# A nanobody against an MMB_0454 family protein

The starting design was a 118-residue nanobody set against a largely helical face of an MMB_0454 family protein from Mycoplasmatota. All structures and effects described here came from a structural model and remain unverified predictions.

Target: MYYIVRNHSANQAYGVHVNVFKQQIDHLLSKYEYLEVEGSSDVQVTENNNNVKVKVTFRINGNHNVSSVVKELYNGIENIVKLLITSKPENIQLNILN

Starting design: QVQLQESGGGLVQAGGSLRLSCAGSGRTSSLGPAAWFRQAPGKEREFVSSIDKSGTLIVYRDSVKGRFTIARDNAANAVYLQMNSLKPEDTAVYYCAALDYDDWEIYWGQGTQVTVSS

Predicted complex (target, then binder):
Amino acid sequence: MYYIVRNHSANQAYGVHVNVFKQQIDHLLSKYEYLEVEGSSDVQVTENNNNVKVKVTFRINGNHNVSSVVKELYNGIENIVKLLITSKPENIQLNILN
Amino acid sequence: QVQLQESGGGLVQAGGSLRLSCAGSGRTSSLGPAAWFRQAPGKEREFVSSIDKSGTLIVYRDSVKGRFTIARDNAANAVYLQMNSLKPEDTAVYYCAALDYDDWEIYWGQGTQVTVSS
Repeated sequence: MYYIVRNHSANQAYGVHVNVFKQQIDHLLSKYEYLEVEGSSDVQVTENNNNVKVKVTFRINGNHNVSSVVKELYNGIENIVKLLITSKPENIQLNILN
Repeated sequence: QVQLQESGGGLVQAGGSLRLSCAGSGRTSSLGPAAWFRQAPGKEREFVSSIDKSGTLIVYRDSVKGRFTIARDNAANAVYLQMNSLKPEDTAVYYCAALDYDDWEIYWGQGTQVTVSS
């Protein structure tokens, strides 16, 4: 389990378990029945322990607008992270197979 | 649409307690995790606490852990923040926020002022 500690300007910091991000991101992905997710979302704490990188690998079943799907997932992941740590994630990587 | 409204702020002496409420209205059945943030004048808004839909994943800012308790009542579409052992450094406008599972947007309340005097 990894914690994220908001650095500095603070005598006030906090941590969020990586699985909190992962659970919310996996819930987002589950709302799209036409996505076949490889494994589960990959959430890694950045080197400074003050942000996360998110990687999701999936297939899109059927005829769906890929750009629209990507935009929706990016927005959802971004808002999940913002709610928990006030900042957007350092990186979101969406790997689409096939 | 979802609307969030905070209440319960006010003036309190150091060591005292306040209970903040965040009432949701409108399309509230799809609200997921909720959080409290606070912002003092001239400072960035900072995270205070969060709670997921089921109430099983709770996070606190270290400086409030043991003094503040977040809770929710999904039947009432409400989120609460019980603040005990208040300190002058807790003085801020407190904002309620929630993530809506239908559009994956964050909705914010207008804020409630908490002032802790020494």

Residues are numbered sequentially along each chain, without an antibody numbering scheme, and belong to the binder unless marked as the target's.

CDR3 lay across the target's helices, around His27 and Asn79. CDR2 met target Val20 and Gln23, while the framework reached the target's Gln12–Tyr14 loop. Each candidate was built on, and compared with, the best design so far, called the working design.

## CDR2 and the helical face

The first candidate was A35L+S50T+L57Y. Ala35 had rested on target Leu83, Ser50 had grazed target Leu84, and Leu57 had covered target Val20 and Gln23. The combination was predicted to be very harmful. No reliable binding position emerged, perhaps because the larger side chains crowded the interface.

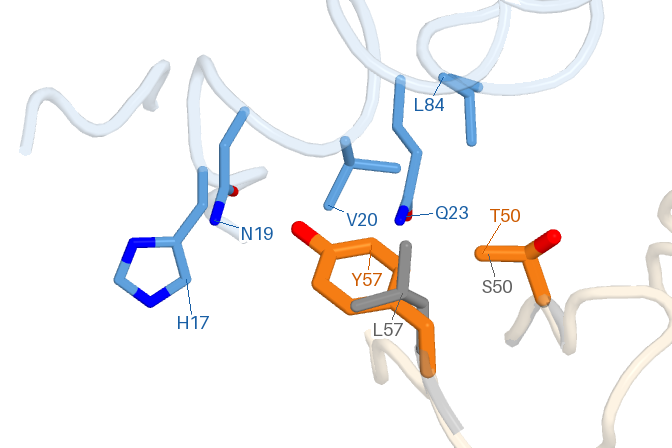
L57Y and S50T overlaid on the earlier pose near target Val20, Gln23 and Leu84, with old side chains gray, new ones orange and target residues blue. Each close-up shows one of several predicted models, with close polar atoms joined by dashes; the discussion ignores those that don't recur across predictions.

In D52N+Y101F, Asp52 had only brushed target Gln23 and Gln24, while Tyr101 had hydrogen-bonded to target Gln24 and leaned on target His27. Predicted binding was far weaker, with no trustworthy placement. Losing the tyrosine hydroxyl or the aspartate charge could have been responsible.

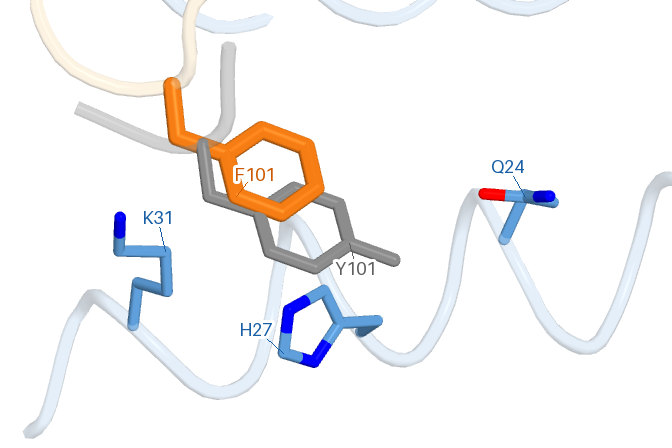
Y101F beside target Gln24, His27 and Lys31.

L57G+A97I+L99F removed the leucine over target Val20 and Gln23 and enlarged Ala97 and Leu99, both at the fringe of target Leu83. This was predicted to do great harm. The model could not settle on a complex, leaving the cause unclear.

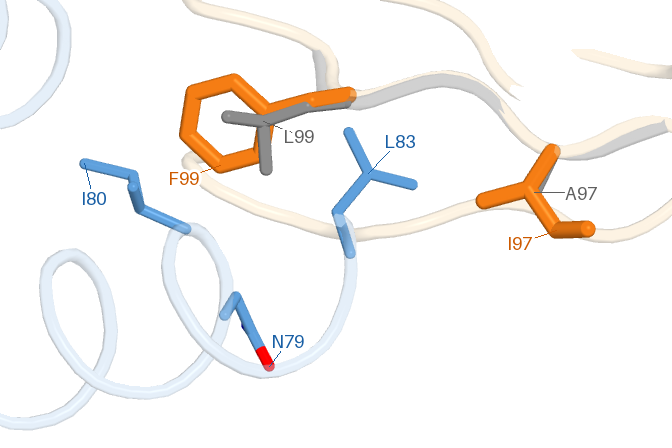
L99F and A97I superposed on the earlier pose near target Asn79, Ile80 and Leu83.

S29D+L57D changed Ser29, which had no steady target contact, and the same leucine. Predicted to bind more tightly, it became the working design. Asp29 stayed clear of the target, Asp57 just reached target Gln23, and Arg61 left target Tyr14. These contacts did not explain the gain.

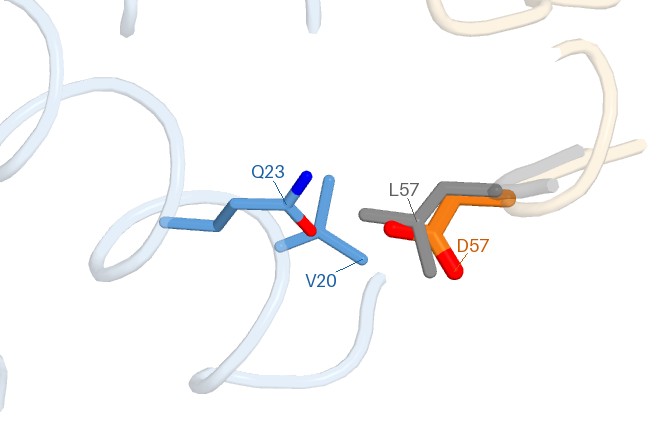
L57D next to target Val20 and Gln23.

A35G+V59N+I106F altered Ala35 on target Leu83, Val59 on target Tyr14 and Val16, and Ile106 on target Asn79, Lys82 and Leu83. The model predicted much weaker binding and gave no dependable arrangement. Disturbing several nonpolar contacts together may have cost too much.

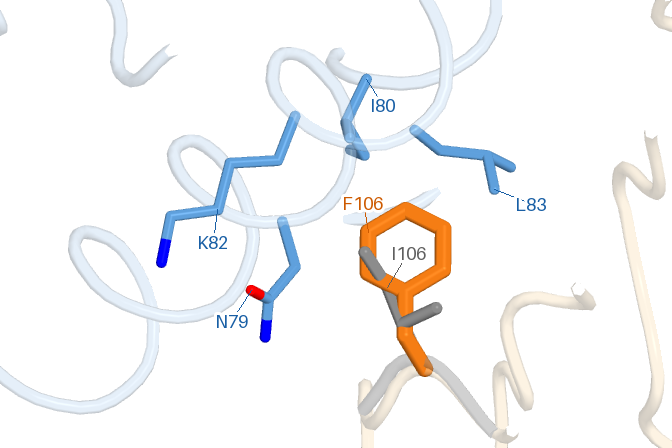
I106F overlaid on the earlier pose beside target Asn79, Ile80, Lys82 and Leu83.

## CDR3 between the helices

D57L+W104Y+E105K replaced Asp57, at the edge of target Gln23; Trp104, nestled among target His27, Leu28, Gly76 and Ile80; and Glu105, hydrogen-bonded to target Asn75. It was predicted to be harmful. Leu57 met target Val20, and Tyr104 hydrogen-bonded to target His27 and the Leu28 backbone. Lys105, however, lost the Asn75 bond, a plausible cost of swapping an acceptor for a positive charge.

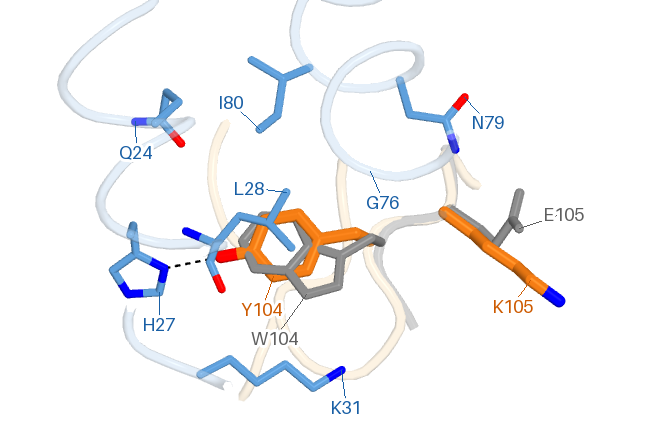
W104Y and E105K among target His27, Leu28, Asn79 and Ile80.

D57N+W104Y changed the same aspartate and tryptophan, leaving Glu105 alone. The pair was predicted to be helpful and was carried forward. Asn57 lay against target Val20 and hydrogen-bonded to target Gln23. Tyr104 made the same hydrogen bonds as in the previous candidate while retaining much of the tryptophan's packing, and the Asp102 backbone bonded to target Lys31. Since both candidates had Tyr104, their difference lay at position 57, position 105 or both.

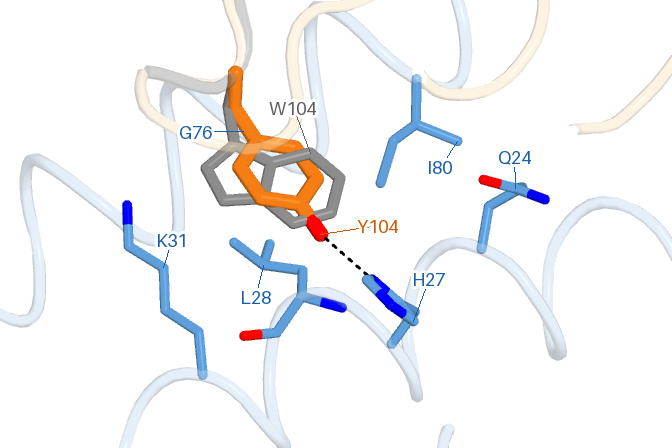
W104Y surrounded by target His27, Leu28, Gly76 and Ile80.

D102N+I106T targeted Asp102, with its backbone bond to target Lys31, and Ile106, which covered target Asn79, Lys82 and Leu83. Predicted binding weakened sharply. Both new residues made only glancing contact. Threonine was probably too small and polar for this patch, and removing a negative charge near the lysine may have added to the loss.

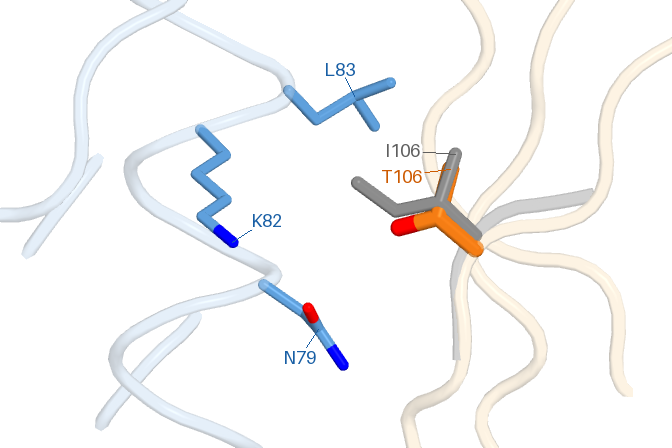
I106T facing target Asn79, Lys82 and Leu83.

With L99R+Y101N, the residues replaced were Leu99, against target Asn79, and Tyr101, against target Gln24 and His27. The prediction was strongly harmful, and the binder found no convincing position. Arginine may have been awkward near the nonpolar patch, and asparagine could not supply a ring.

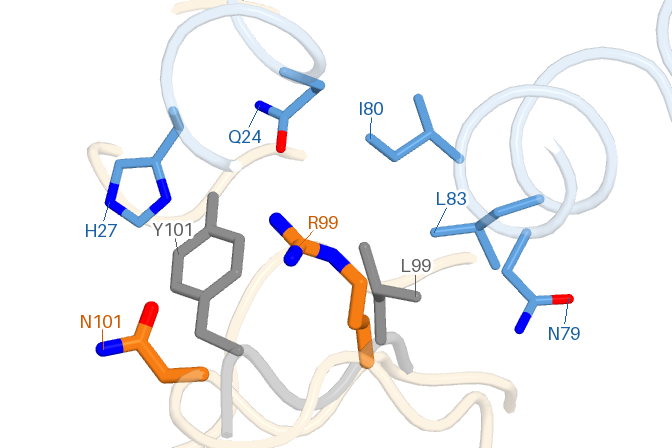
L99R and Y101N superposed on the earlier pose near target Gln24, His27, Asn79 and Leu83.

## The CDR2 flank and neighboring loops

N57T+V59Y exchanged Asn57, the partner of target Val20 and Gln23, and Val59, which now only skimmed target residues 14–16. This candidate was predicted to bind more weakly. Tyr59 spread over target Gly15, Val16 and Val20 and bonded to the target His17 backbone, but Thr57 lost the Gln23 bond and Phe37 left target Leu83. The added contacts apparently did not compensate.

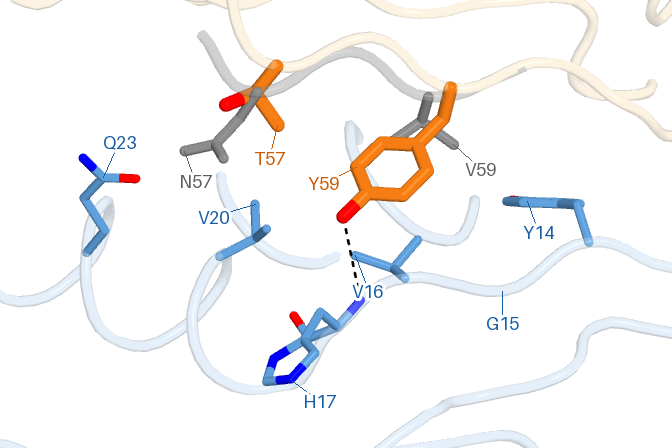
V59Y and N57T near target Gly15, Val16, His17, Val20 and Gln23.

P33T+L99R+Y101I replaced Pro33, on target Gln24 and Leu83, along with Leu99 by target Asn79 and Tyr101 by target Gln24 and His27. Severe harm was predicted. With no credible complex to inspect, the effects could not be separated, though losing proline may have loosened CDR1.

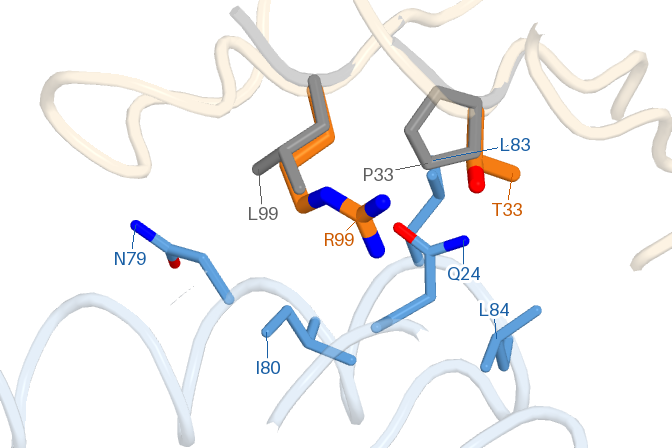
L99R and P33T overlaid on the earlier pose near target Gln24, Asn79, Ile80 and Leu83.

S50R+Y101F changed Ser50, just within reach of target Leu84, and again Tyr101 at target Gln24 and His27. It was predicted to bind far more weakly. Arg50 pressed against target Leu84, and Phe101 kept the His27 contact without the Gln24 bond. Pro33, Ala35 and Asn57 also lost interactions, suggesting that the long arginine may have wedged the surfaces apart.

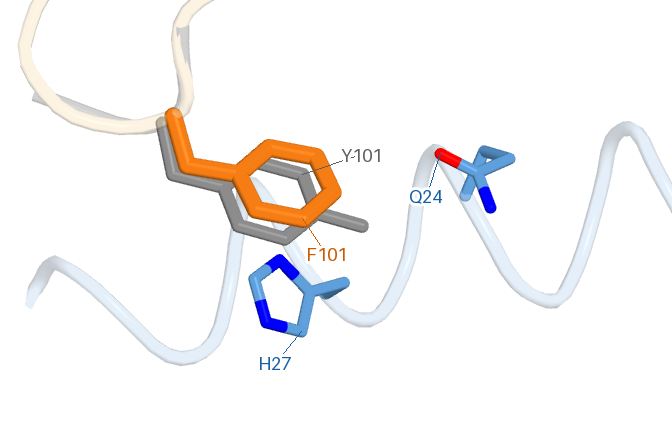
Y101F alongside target Gln24 and His27.

## The rim of the CDR3 site

D29S+D102E restored serine at a position without steady contact and lengthened Asp102, backbone-bonded to target Lys31. The pair was predicted to be harmless, with no real gain, so the working design stayed. Glu102 kept both the charge and the bond, although Phe37 and Ile106 lost some packing. The result hinted that position 57 had mattered more than 29 in the earlier gain.

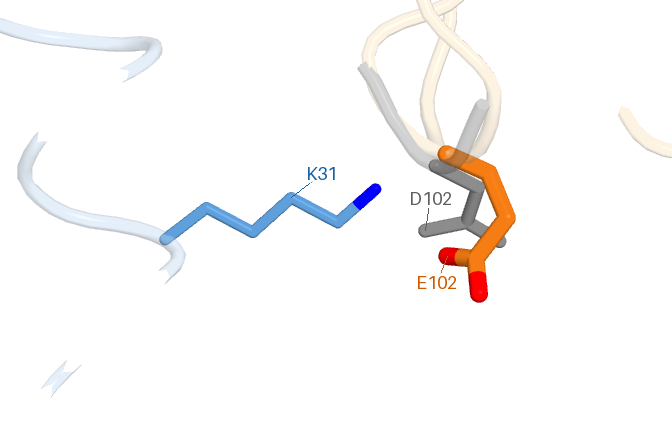
D102E beside target Lys31.

D103Q+E105H removed the charges of Asp103, loosely near target Lys31 and Asn75, and Glu105, bonded to target Asn75. Weaker binding was predicted. Gln103 remained peripheral and His105 failed to keep the bond, which again pointed to a useful role for the glutamate.

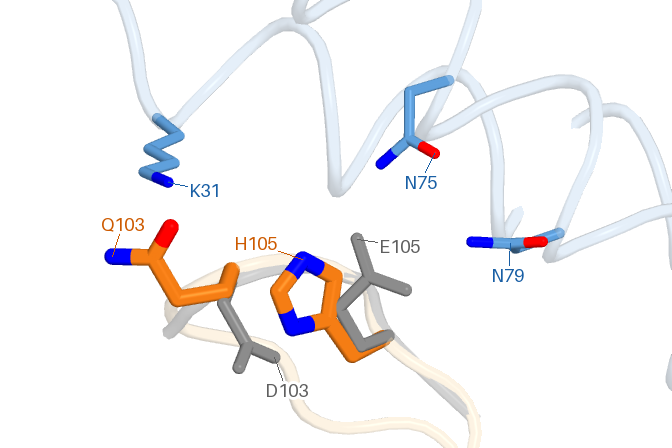
E105H and D103Q near target Lys31, Asn75 and Asn79.

S50L+D52S+E105P combined mutations at Ser50 and Asp52, lightly touching target Leu84 and Gln24 respectively, with one at Glu105, the partner of target Asn75. The set was predicted to be highly harmful. Leu50 reached target Leu83 and Leu84, but Ala35 and Phe37 came off that patch, and Ser52 remained marginal. Pro105 lost the Asn75 bond and may have strained the loop.

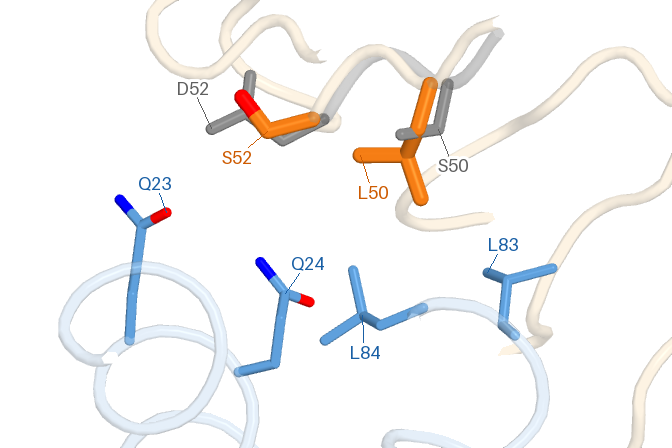
S50L and D52S facing target Gln23, Gln24, Leu83 and Leu84.

## The groove around position 104

Y101T+Y104L replaced Tyr101, at target Gln24 and His27, and Tyr104, anchored by hydrogen bonds and packing between the target's helices. Binding was predicted to be much weaker. The nanobody shifted, putting Thr101 on target Tyr14 and Leu104 on target Val20, while Asp62 left target Ala13. The tyrosines together had probably held CDR3 in place.

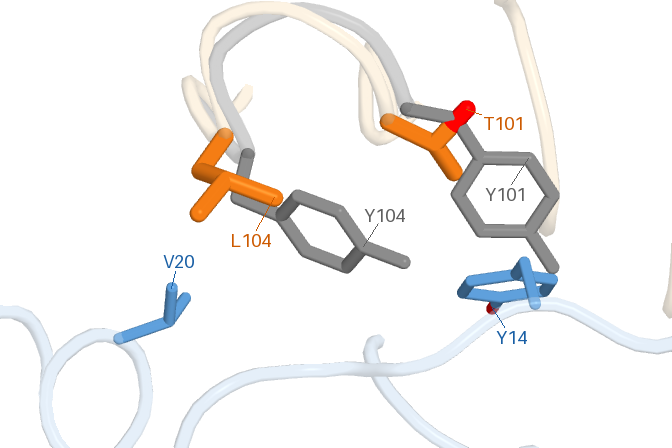
Y104L and Y101T near target Tyr14 and Val20, with the old binder superposed on the new pose.

A34V+D52G+Y104N changed Ala34, which had no steady contact; Asp52, grazing target Gln24; and Tyr104, lodged against target His27, Leu28, Gly76 and Ile80. It was predicted to bind more tightly and became the working design. Asn104 hydrogen-bonded to target Tyr32 and the Glu72 backbone, while its own backbone bonded to target Asn75 and Asn79. Val34 and Gly52 added no direct contact, but Lys53 reached target His27, and Pro33, Ala35 and Phe37 left target Leu83. The compact amide may have let the binder settle differently, though no mutation could be credited alone.

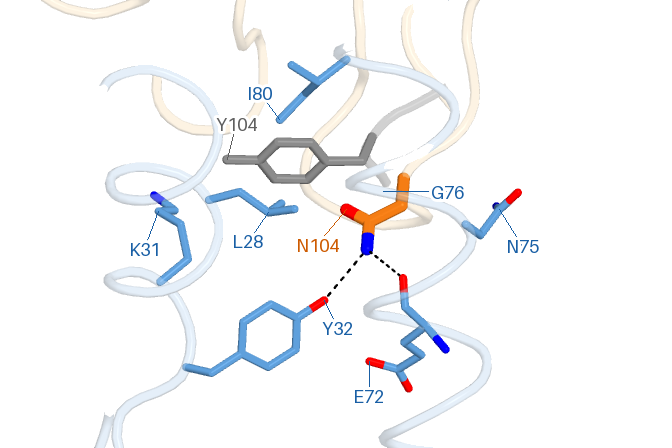
Y104N among target Tyr32, Glu72, Asn75 and Gly76.

## The resulting interface

That candidate was the best overall, with a confidently modelled interface and far tighter predicted binding than the start. It differed from the starting design by S29D+A34V+D52G+L57N+W104N.

Final design: QVQLQESGGGLVQAGGSLRLSCAGSGRTDSLGPVAWFRQAPGKEREFVSSIGKSGTNIVYRDSVKGRFTIARDNAANAVYLQMNSLKPEDTAVYYCAALDYDDNEIYWGQGTQVTVSS

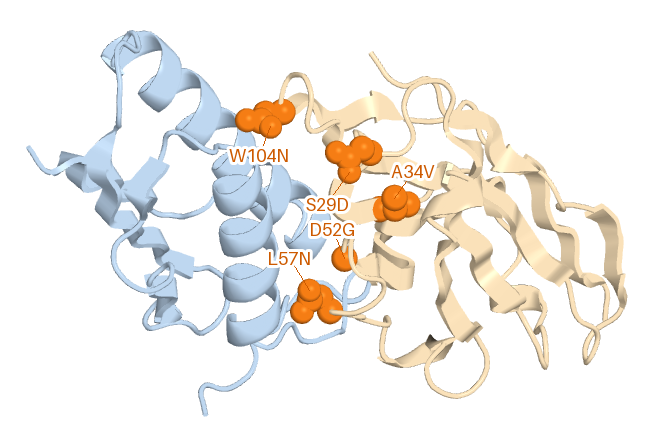
The whole final complex, with the target pale blue, the binder pale orange and side chains that differ from the start as orange spheres.

The predictions favored a CDR3 anchored by hydrogen bonds, with nonpolar support beside it. Position 104 suited asparagine or tyrosine, both able to bond within the groove. Glu105 paired with target Asn75, while Leu99 and Ile106 covered target Ile80 and Leu83. Tyrosine was favored at 101, where it finally lay on target His27, Leu28 and Lys31 without its Gln24 bond. Elsewhere, the predictions favored an amide at 57 for target Gln23, valine at 59 for target Tyr14, Val16 and Val20, and keeping the framework contacts of Phe47 and Asp62 with the target's loop.

Candidates that enlarged Ser50, put arginine at 99, or replaced Tyr101, Glu105 or Ile106 all fared worse in the model. These are the changes to avoid, with the caution that each was tested only alongside other mutations.